# Fitting an antibody to a plasmid stabilization protein

A phenylalanine on a lysine-rich helix marks this site on the plasmid stabilization protein from Saganbacteria. The binder is an antibody Fv. All structures and binding effects here come from computation rather than experiment.

Target: MIYFFKPSFKRLFKKLQALKRDQVLEAIEALKIVLESKKSIEGLGLKLLSNNIWEIRSSLKDRIIFTFDDEIITFVLVGNHDEVKRYLKNL

Starting antibody: VH: DVQLVESGGGLVQPGGSRKLSCSASGFTFDKANMHWVRQAPEKGLEWVAYIAAEVDVEYYADTVKGRFTISRDDPKNTLFLQMTSLRSEDTAMYYCVRSDRPTRRSDMDFWGQGTTLTVSS VL: DIVMTQATSSVPVTPGESVSISCRSSKSLLDDDGYNLLYWFLQRPGQSPQLLIYRASNRYSGVPDRFSGSGSGTAFTLTISRLEAEDVGVYYCMQNLEDPRTFGAGTKLELK

Structure prediction before any mutation:
Amino acid sequence: MIYFFKPSFKRLFKKLQALKRDQVLEAIEALKIVLESKKSIEGLGLKLLSNNIWEIRSSLKDRIIFTFDDEIITFVLVGNHDEVKRYLKNL
Amino acid sequence: DVQLVESGGGLVQPGGSRKLSCSASGFTFDKANMHWVRQAPEKGLEWVAYIAAEVDVEYYADTVKGRFTISRDDPKNTLFLQMTSLRSEDTAMYYCVRSDRPTRRSDMDFWGQGTTLTVSS
Amino acid sequence: DIVMTQATSSVPVTPGESVSISCRSSKSLLDDDGYNLLYWFLQRPGQSPQLLIYRASNRYSGVPDRFSGSGSGTAFTLTISRLEAEDVGVYYCMQNLEDPRTFGAGTKLELK
């Protein structure tokens, strides 16, 4: 698996409070374990949204959006439910 | 055992440049957030810069923004601080600092012994 | 920037007594999840700072139970019961709510 972070993700990550940044990093680590072991983890909230666009949760309110294609994972967004929904509408 | 060993300090003239290094061992470096914190002689602590694990997003104190660059080489377990346009007020002991465990636990929980930078007029 | 104030710069102490160190912030340190992002560090003479208390009241691993933290919002206290000679040094509070992270000026405990 190869992991990339888009500039959009980095910009949104930089705006998070410190503890929320740590929650995002923990969710990314959990995702790596799931994908590399092919074992599902409860509470991660791994969900296919459309085509190759996926979601996991970093907290009750925050989600991480990534693309998954040919063993390449690209992190695109982090934000709450409304922010994610708005972004996906504009794709 | 966790170790953080800073190096690269010393005497520099105002306007000069210097690159500090921090060699890390005893923990998973690529999963740790890393900081530089400085302490001027007989003074308190000042946070300087931070680089997030994985994402590599950088943060700087206003006093150093535009002059200092934090970076990391995860394969070599090394943290860097590139400093330019040095001023006398940059004279301090510079600490490499680890933030282990990204969630709800501790932050800035291991500090190196420091390396001294002296910027003489 | 969030200003951290430790009003007392030095406290003379005697081993065995209890001492409290105050820290105030210019802004509430409660995050969106209700955690107080206030941290305490000890710097012993000739040593690097070490973490004592994280998120206002949680002792870091290996820190003796004579160290306790309390407070919420903008006012915080570190209490050392049955003080030992090795507890002398400078105590710093730090906020971890937002960047730049900021420290108090320090409170020095020194033997009488």

Numbering is sequential along each chain. That phenylalanine is target F13, which initially meets heavy-chain A52, V55 and V57, while the light chain faces target L19, K20 and R21.

## Heavy-chain E54M and light-chain D31S

What happens when methionine and serine replace two acids? The modelled interaction gets stronger, and this becomes the running best.

In CDR-H2, heavy-chain E54 forms a salt bridge with target K32 but sits beside the like-charged E29. Methionine instead rests against target L25, I28 and E29, probably trading repulsion for hydrophobic contact. Light-chain position 31 only grazes the target either way.

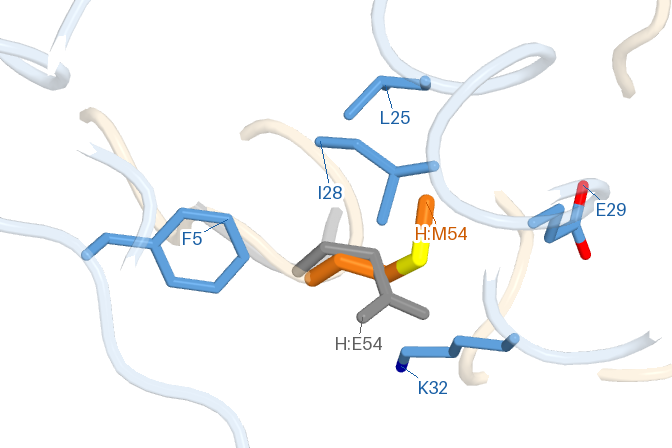
Heavy-chain E54M, old side chain gray and new orange, with target L25, I28, E29 and K32 in blue. Only one of the repeated predictions is pictured each time, with dashes for its possible hydrogen bonds; only those that persist from model to model count as bonds in the text.

## Heavy-chain V55Y and light-chain D99Y

How do two tyrosines fare? The predicted interaction is far weaker, and both are dropped.

Heavy-chain V55 nestles among target F5, F9 and F13, and light-chain D99 pairs with target R21. The variant cannot be placed reliably, so crowding and a lost salt bridge are only plausible explanations.

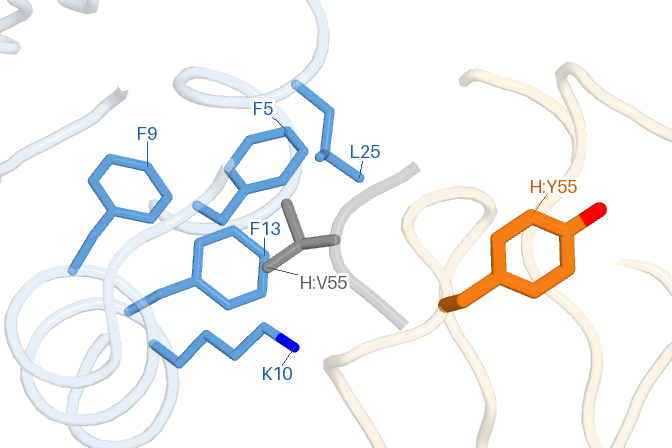
Heavy-chain V55Y, overlaid on the earlier pose, near target F5, F9 and F13.

## Heavy-chain M54I and light-chain S31D

What does isoleucine do with the original aspartate restored? The modelled interaction holds about steady, so the running best stays.

Isoleucine contacts target L25 and E29, exchanging I28 for F5. The aspartate remains peripheral, suggesting that the earlier gain comes from a hydrophobic side chain at heavy-chain 54.

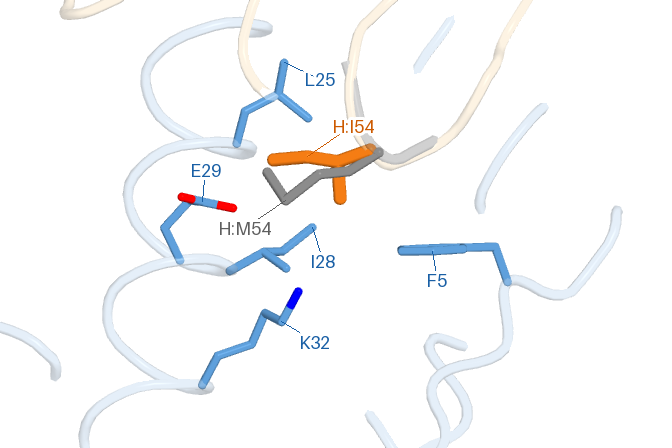
Heavy-chain M54I with target F5, L25, I28 and E29.

## Heavy-chain N33G/Y50W

What follows from shrinking asparagine and enlarging tyrosine? The computed interaction weakens, and the pair is discarded.

Glycine loses asparagine's hydrogen bond to target D22. Tryptophan reaches target F13 and R21, where tyrosine only brushes R21, but heavy-chain Y59 loses its hydrogen bonds to target K14 and R21. These losses may outweigh the gains, including a salt bridge to target K10.

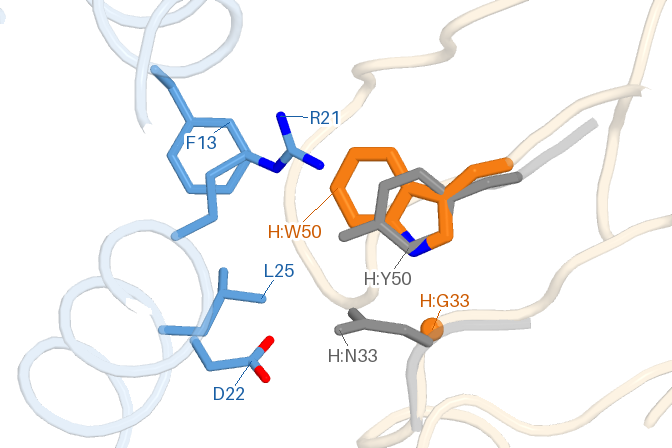
Heavy-chain N33G/Y50W with target F13, R21 and D22.

## Heavy-chain R104K and light-chain D99N

How do two conservative substitutions compare with the running best? They weaken the modelled interaction and are not kept.

Lysine gains a salt bridge to target E26, while asparagine gives up the one to target R21. The latter may matter more, since light-chain R101 also puts positive charge near that arginine.

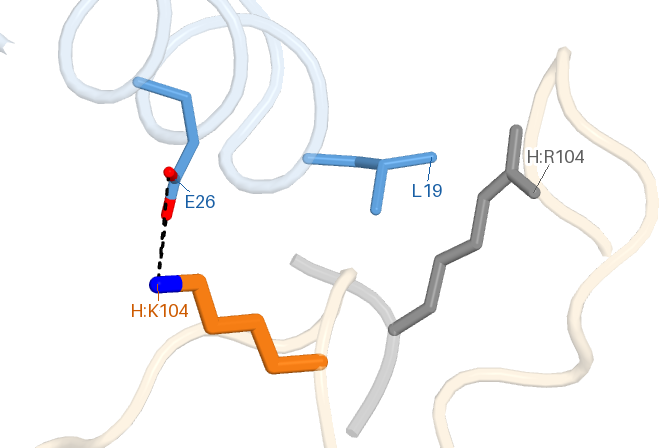
Heavy-chain R104K with target L19 and E26.

## Heavy-chain A53F/R101Y and light-chain S31Y/L97T

What do three aromatic rings and a threonine bring? The predicted interaction gets weaker, so none carries forward.

Heavy-chain F53 gains contact with target L25, and light-chain Y31 with target L19. Heavy-chain Y101 touches target E26 and E29 without arginine's salt bridges, and light-chain T97 loosens contact with target Q17. No single cause can be separated out.

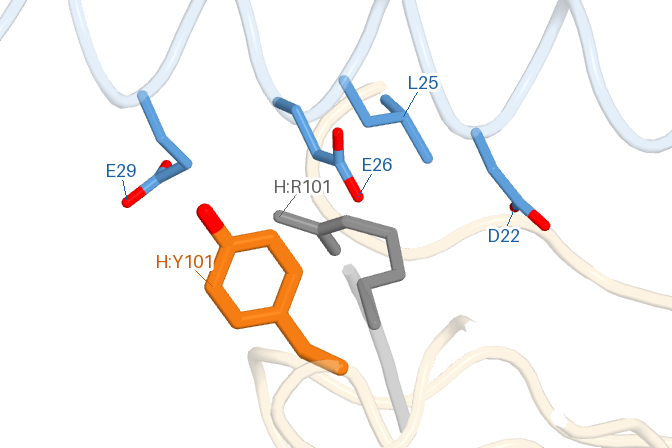
Heavy-chain R101Y with target D22, L25, E26 and E29.

## Light-chain Y35S/N96S

What is the effect of two serines? The computed interaction barely changes, and the running best stands.

Light-chain position 35 loses contact with target L19, while position 96 still just skims target A18. The tyrosine's contact seems dispensable here.

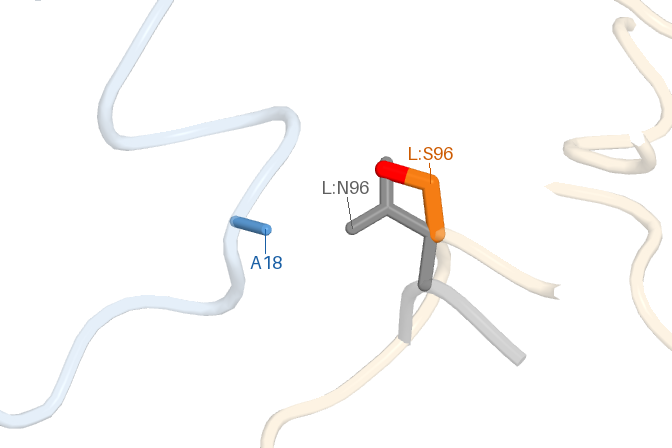
Light-chain N96S with target A18.

## Heavy-chain K31Y/N33V/V55S and light-chain D32Q

What happens when these four contact residues change together? The modelled interaction becomes much weaker, and the set is rejected.

No dependable pose emerges. The replaced residues supply salt bridges to target E29 and K20, a hydrogen bond to D22, and contact with its phenylalanine cluster. Heavy-chain V55 again features in a large setback, though never alone.

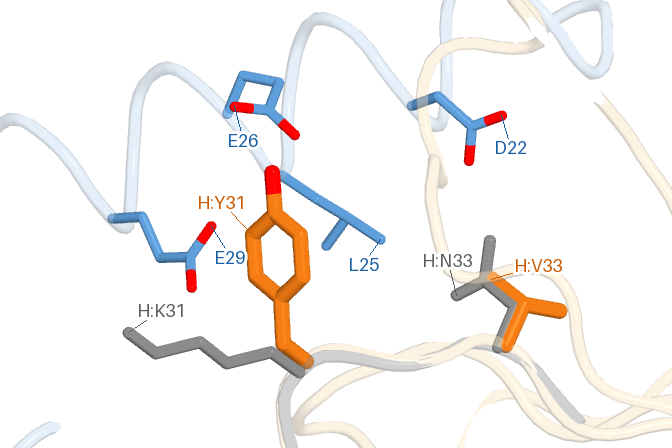
Heavy-chain K31Y/N33V, overlaid on the earlier pose, near target D22 and E29.

## Heavy-chain A53G and light-chain L37F

How do a glycine and a phenylalanine fare? Predicted strength is about the same, and neither is adopted.

Phenylalanine meets target L19 more fully than leucine does, while glycine, like alanine, hardly reaches target L25. Polar bonds to target E29 and K14 disappear elsewhere, perhaps offsetting the added contact.

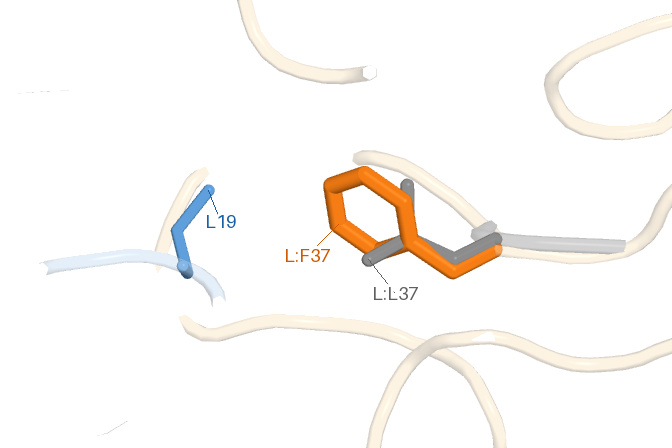
Light-chain L37F near target L19, with the old binder overlaid on the new pose.

## Heavy-chain P102I/T103N

What comes of changing these CDR-H3 neighbours? The modelled interaction is essentially unchanged, leaving the running best in place.

Proline and threonine only brush the target around E26, and their replacements make no lasting contact, so little appears to be at stake.

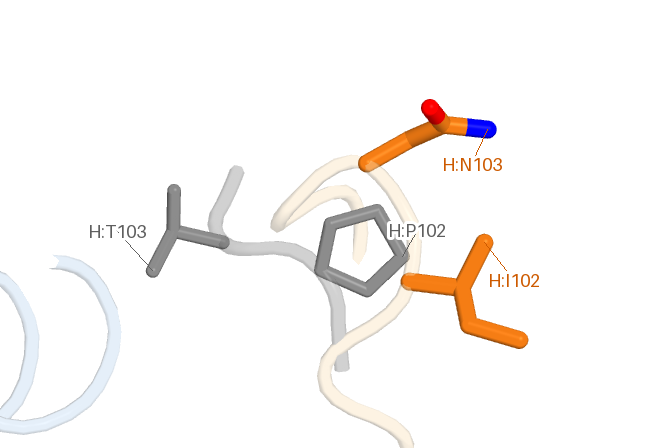
Heavy-chain P102I/T103N, with the old binder overlaid on the new pose.

## Heavy-chain R101V/R105P and light-chain D33Q/L97Y

What happens when three charges go and a tyrosine arrives? The computed interaction strengthens, and all four substitutions join the running best.

Heavy-chain V101 keeps contact with target L25 but gives up the salt bridges to E26 and E29. Heavy-chain position 105 makes no steady contact either way. Light-chain Q33 retains the hydrogen bond to target Q23 and adds contact with L19. Light-chain Y97 makes a backbone hydrogen bond to target Q17, which leucine simply lies against. Closer light-chain seating may help, but the credit belongs to the group.

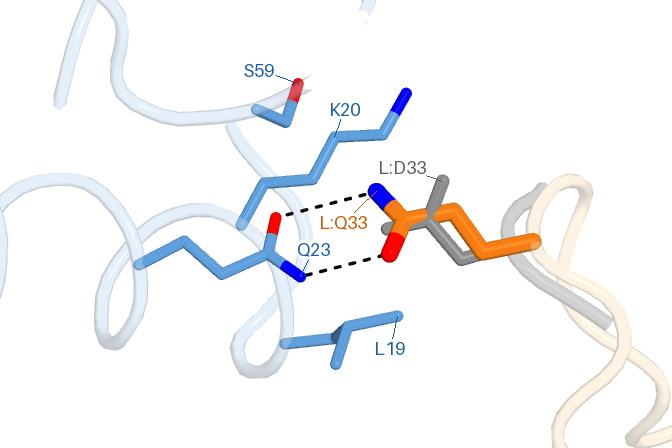
Light-chain D33Q with target L19, K20 and Q23.

## Heavy-chain A52R and light-chain R55E

How does the site respond to a new arginine and a charge reversal? The predicted interaction is far weaker, and both are discarded.

Heavy-chain A52 sits directly against target F13, whereas light-chain R55 scarcely meets target L19. Arginine probably overfills alanine's space, although no trustworthy pose confirms this.

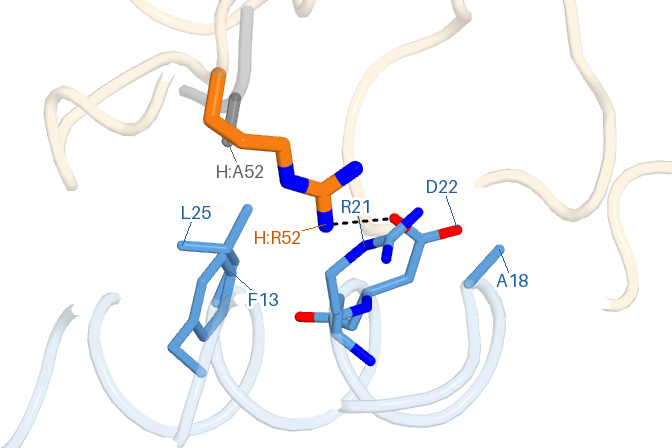
Heavy-chain A52R with target F13, R21 and L25.

## Heavy-chain Y59T/P102L

What do threonine and leucine do here? They make the modelled interaction stronger and are carried forward.

By this stage heavy-chain Y59 only grazes target K14, whereas threonine settles against it. Nearby, heavy-chain D56 gains a salt bridge to target K10. Heavy-chain position 102 has no steady contact before or after, making threonine the likelier, though unproven, contributor.

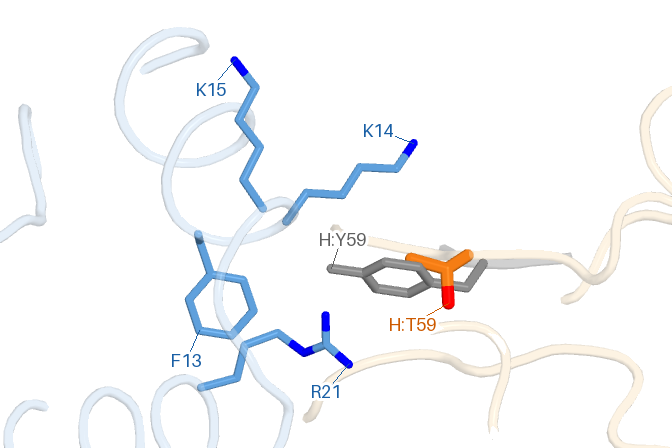
Heavy-chain Y59T with target F13, K14 and R21.

## Heavy-chain D56E/V101I and light-chain R55M/Y97N

Where do these four substitutions lead? Computed strength stays roughly level, and the running best is retained.

Glutamate loses the salt bridge to target K10, while isoleucine preserves contact with target L25. Methionine leans on target L19, and asparagine adds a hydrogen bond to target Q17. Gains and losses may cancel.

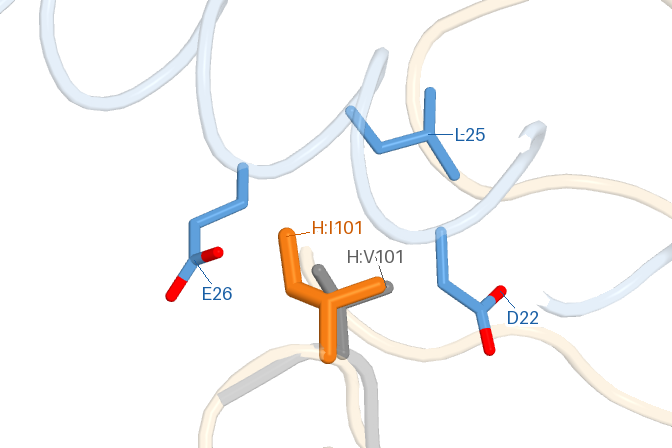
Heavy-chain V101I with target D22, L25 and E26.

## Light-chain L37W/R101K

What about a bulkier side chain and a different cation? The modelled interaction weakens sharply, so neither is kept.

Tryptophan still contacts target L19, and lysine still faces the like-charged target R21. Elsewhere, salt bridges to target K10 and K20 vanish. Since phenylalanine is tolerated in an earlier trial, the larger tryptophan may shift the interface, but lysine could also be responsible.

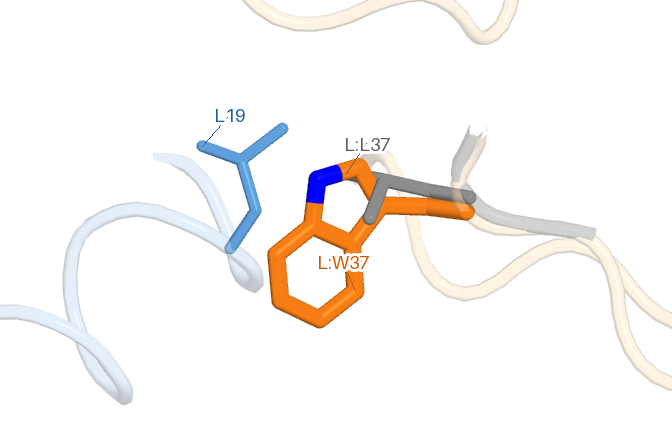
Light-chain L37W near target L19, with the old binder overlaid on the new pose.

## What this target wants

The best design overall combines heavy-chain E54M/Y59T/R101V/P102L/R105P with light-chain D31S/D33Q/L97Y, and its predicted interaction is far stronger than the starting antibody's.

Final sequence: VH: DVQLVESGGGLVQPGGSRKLSCSASGFTFDKANMHWVRQAPEKGLEWVAYIAAMVDVETYADTVKGRFTISRDDPKNTLFLQMTSLRSEDTAMYYCVRSDVLTRPSDMDFWGQGTTLTVSS VL: DIVMTQATSSVPVTPGESVSISCRSSKSLLSDQGYNLLYWFLQRPGQSPQLLIYRASNRYSGVPDRFSGSGSGTAFTLTISRLEAEDVGVYYCMQNYEDPRTFGAGTKLELK

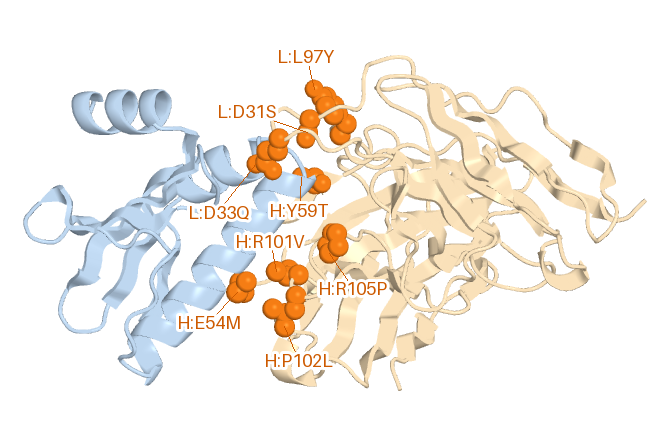
The final complex, target pale blue and binder pale orange, with substituted side chains as orange spheres.

The predictions favor a hydrophobic centre: compact heavy-chain A52, V55 and V57 against the target's phenylalanines, with methionine or isoleucine at heavy-chain 54 and valine or isoleucine at 101 against target L25.

Around it, they favor complementary polar groups. Heavy-chain K31, N33 and D56 meet target E29, D22 and K10, while light-chain D32, Q33 and D99 meet target K20, Q23 and R21. Threonine at heavy-chain 59 suits target K14.

They disfavor an acid at heavy-chain 54, bulk at heavy-chain 52, replacing heavy-chain N33 or V55, neutralizing light-chain D99, and the light-chain L37W/R101K pair. These preferences are inferred from substitutions made in combination.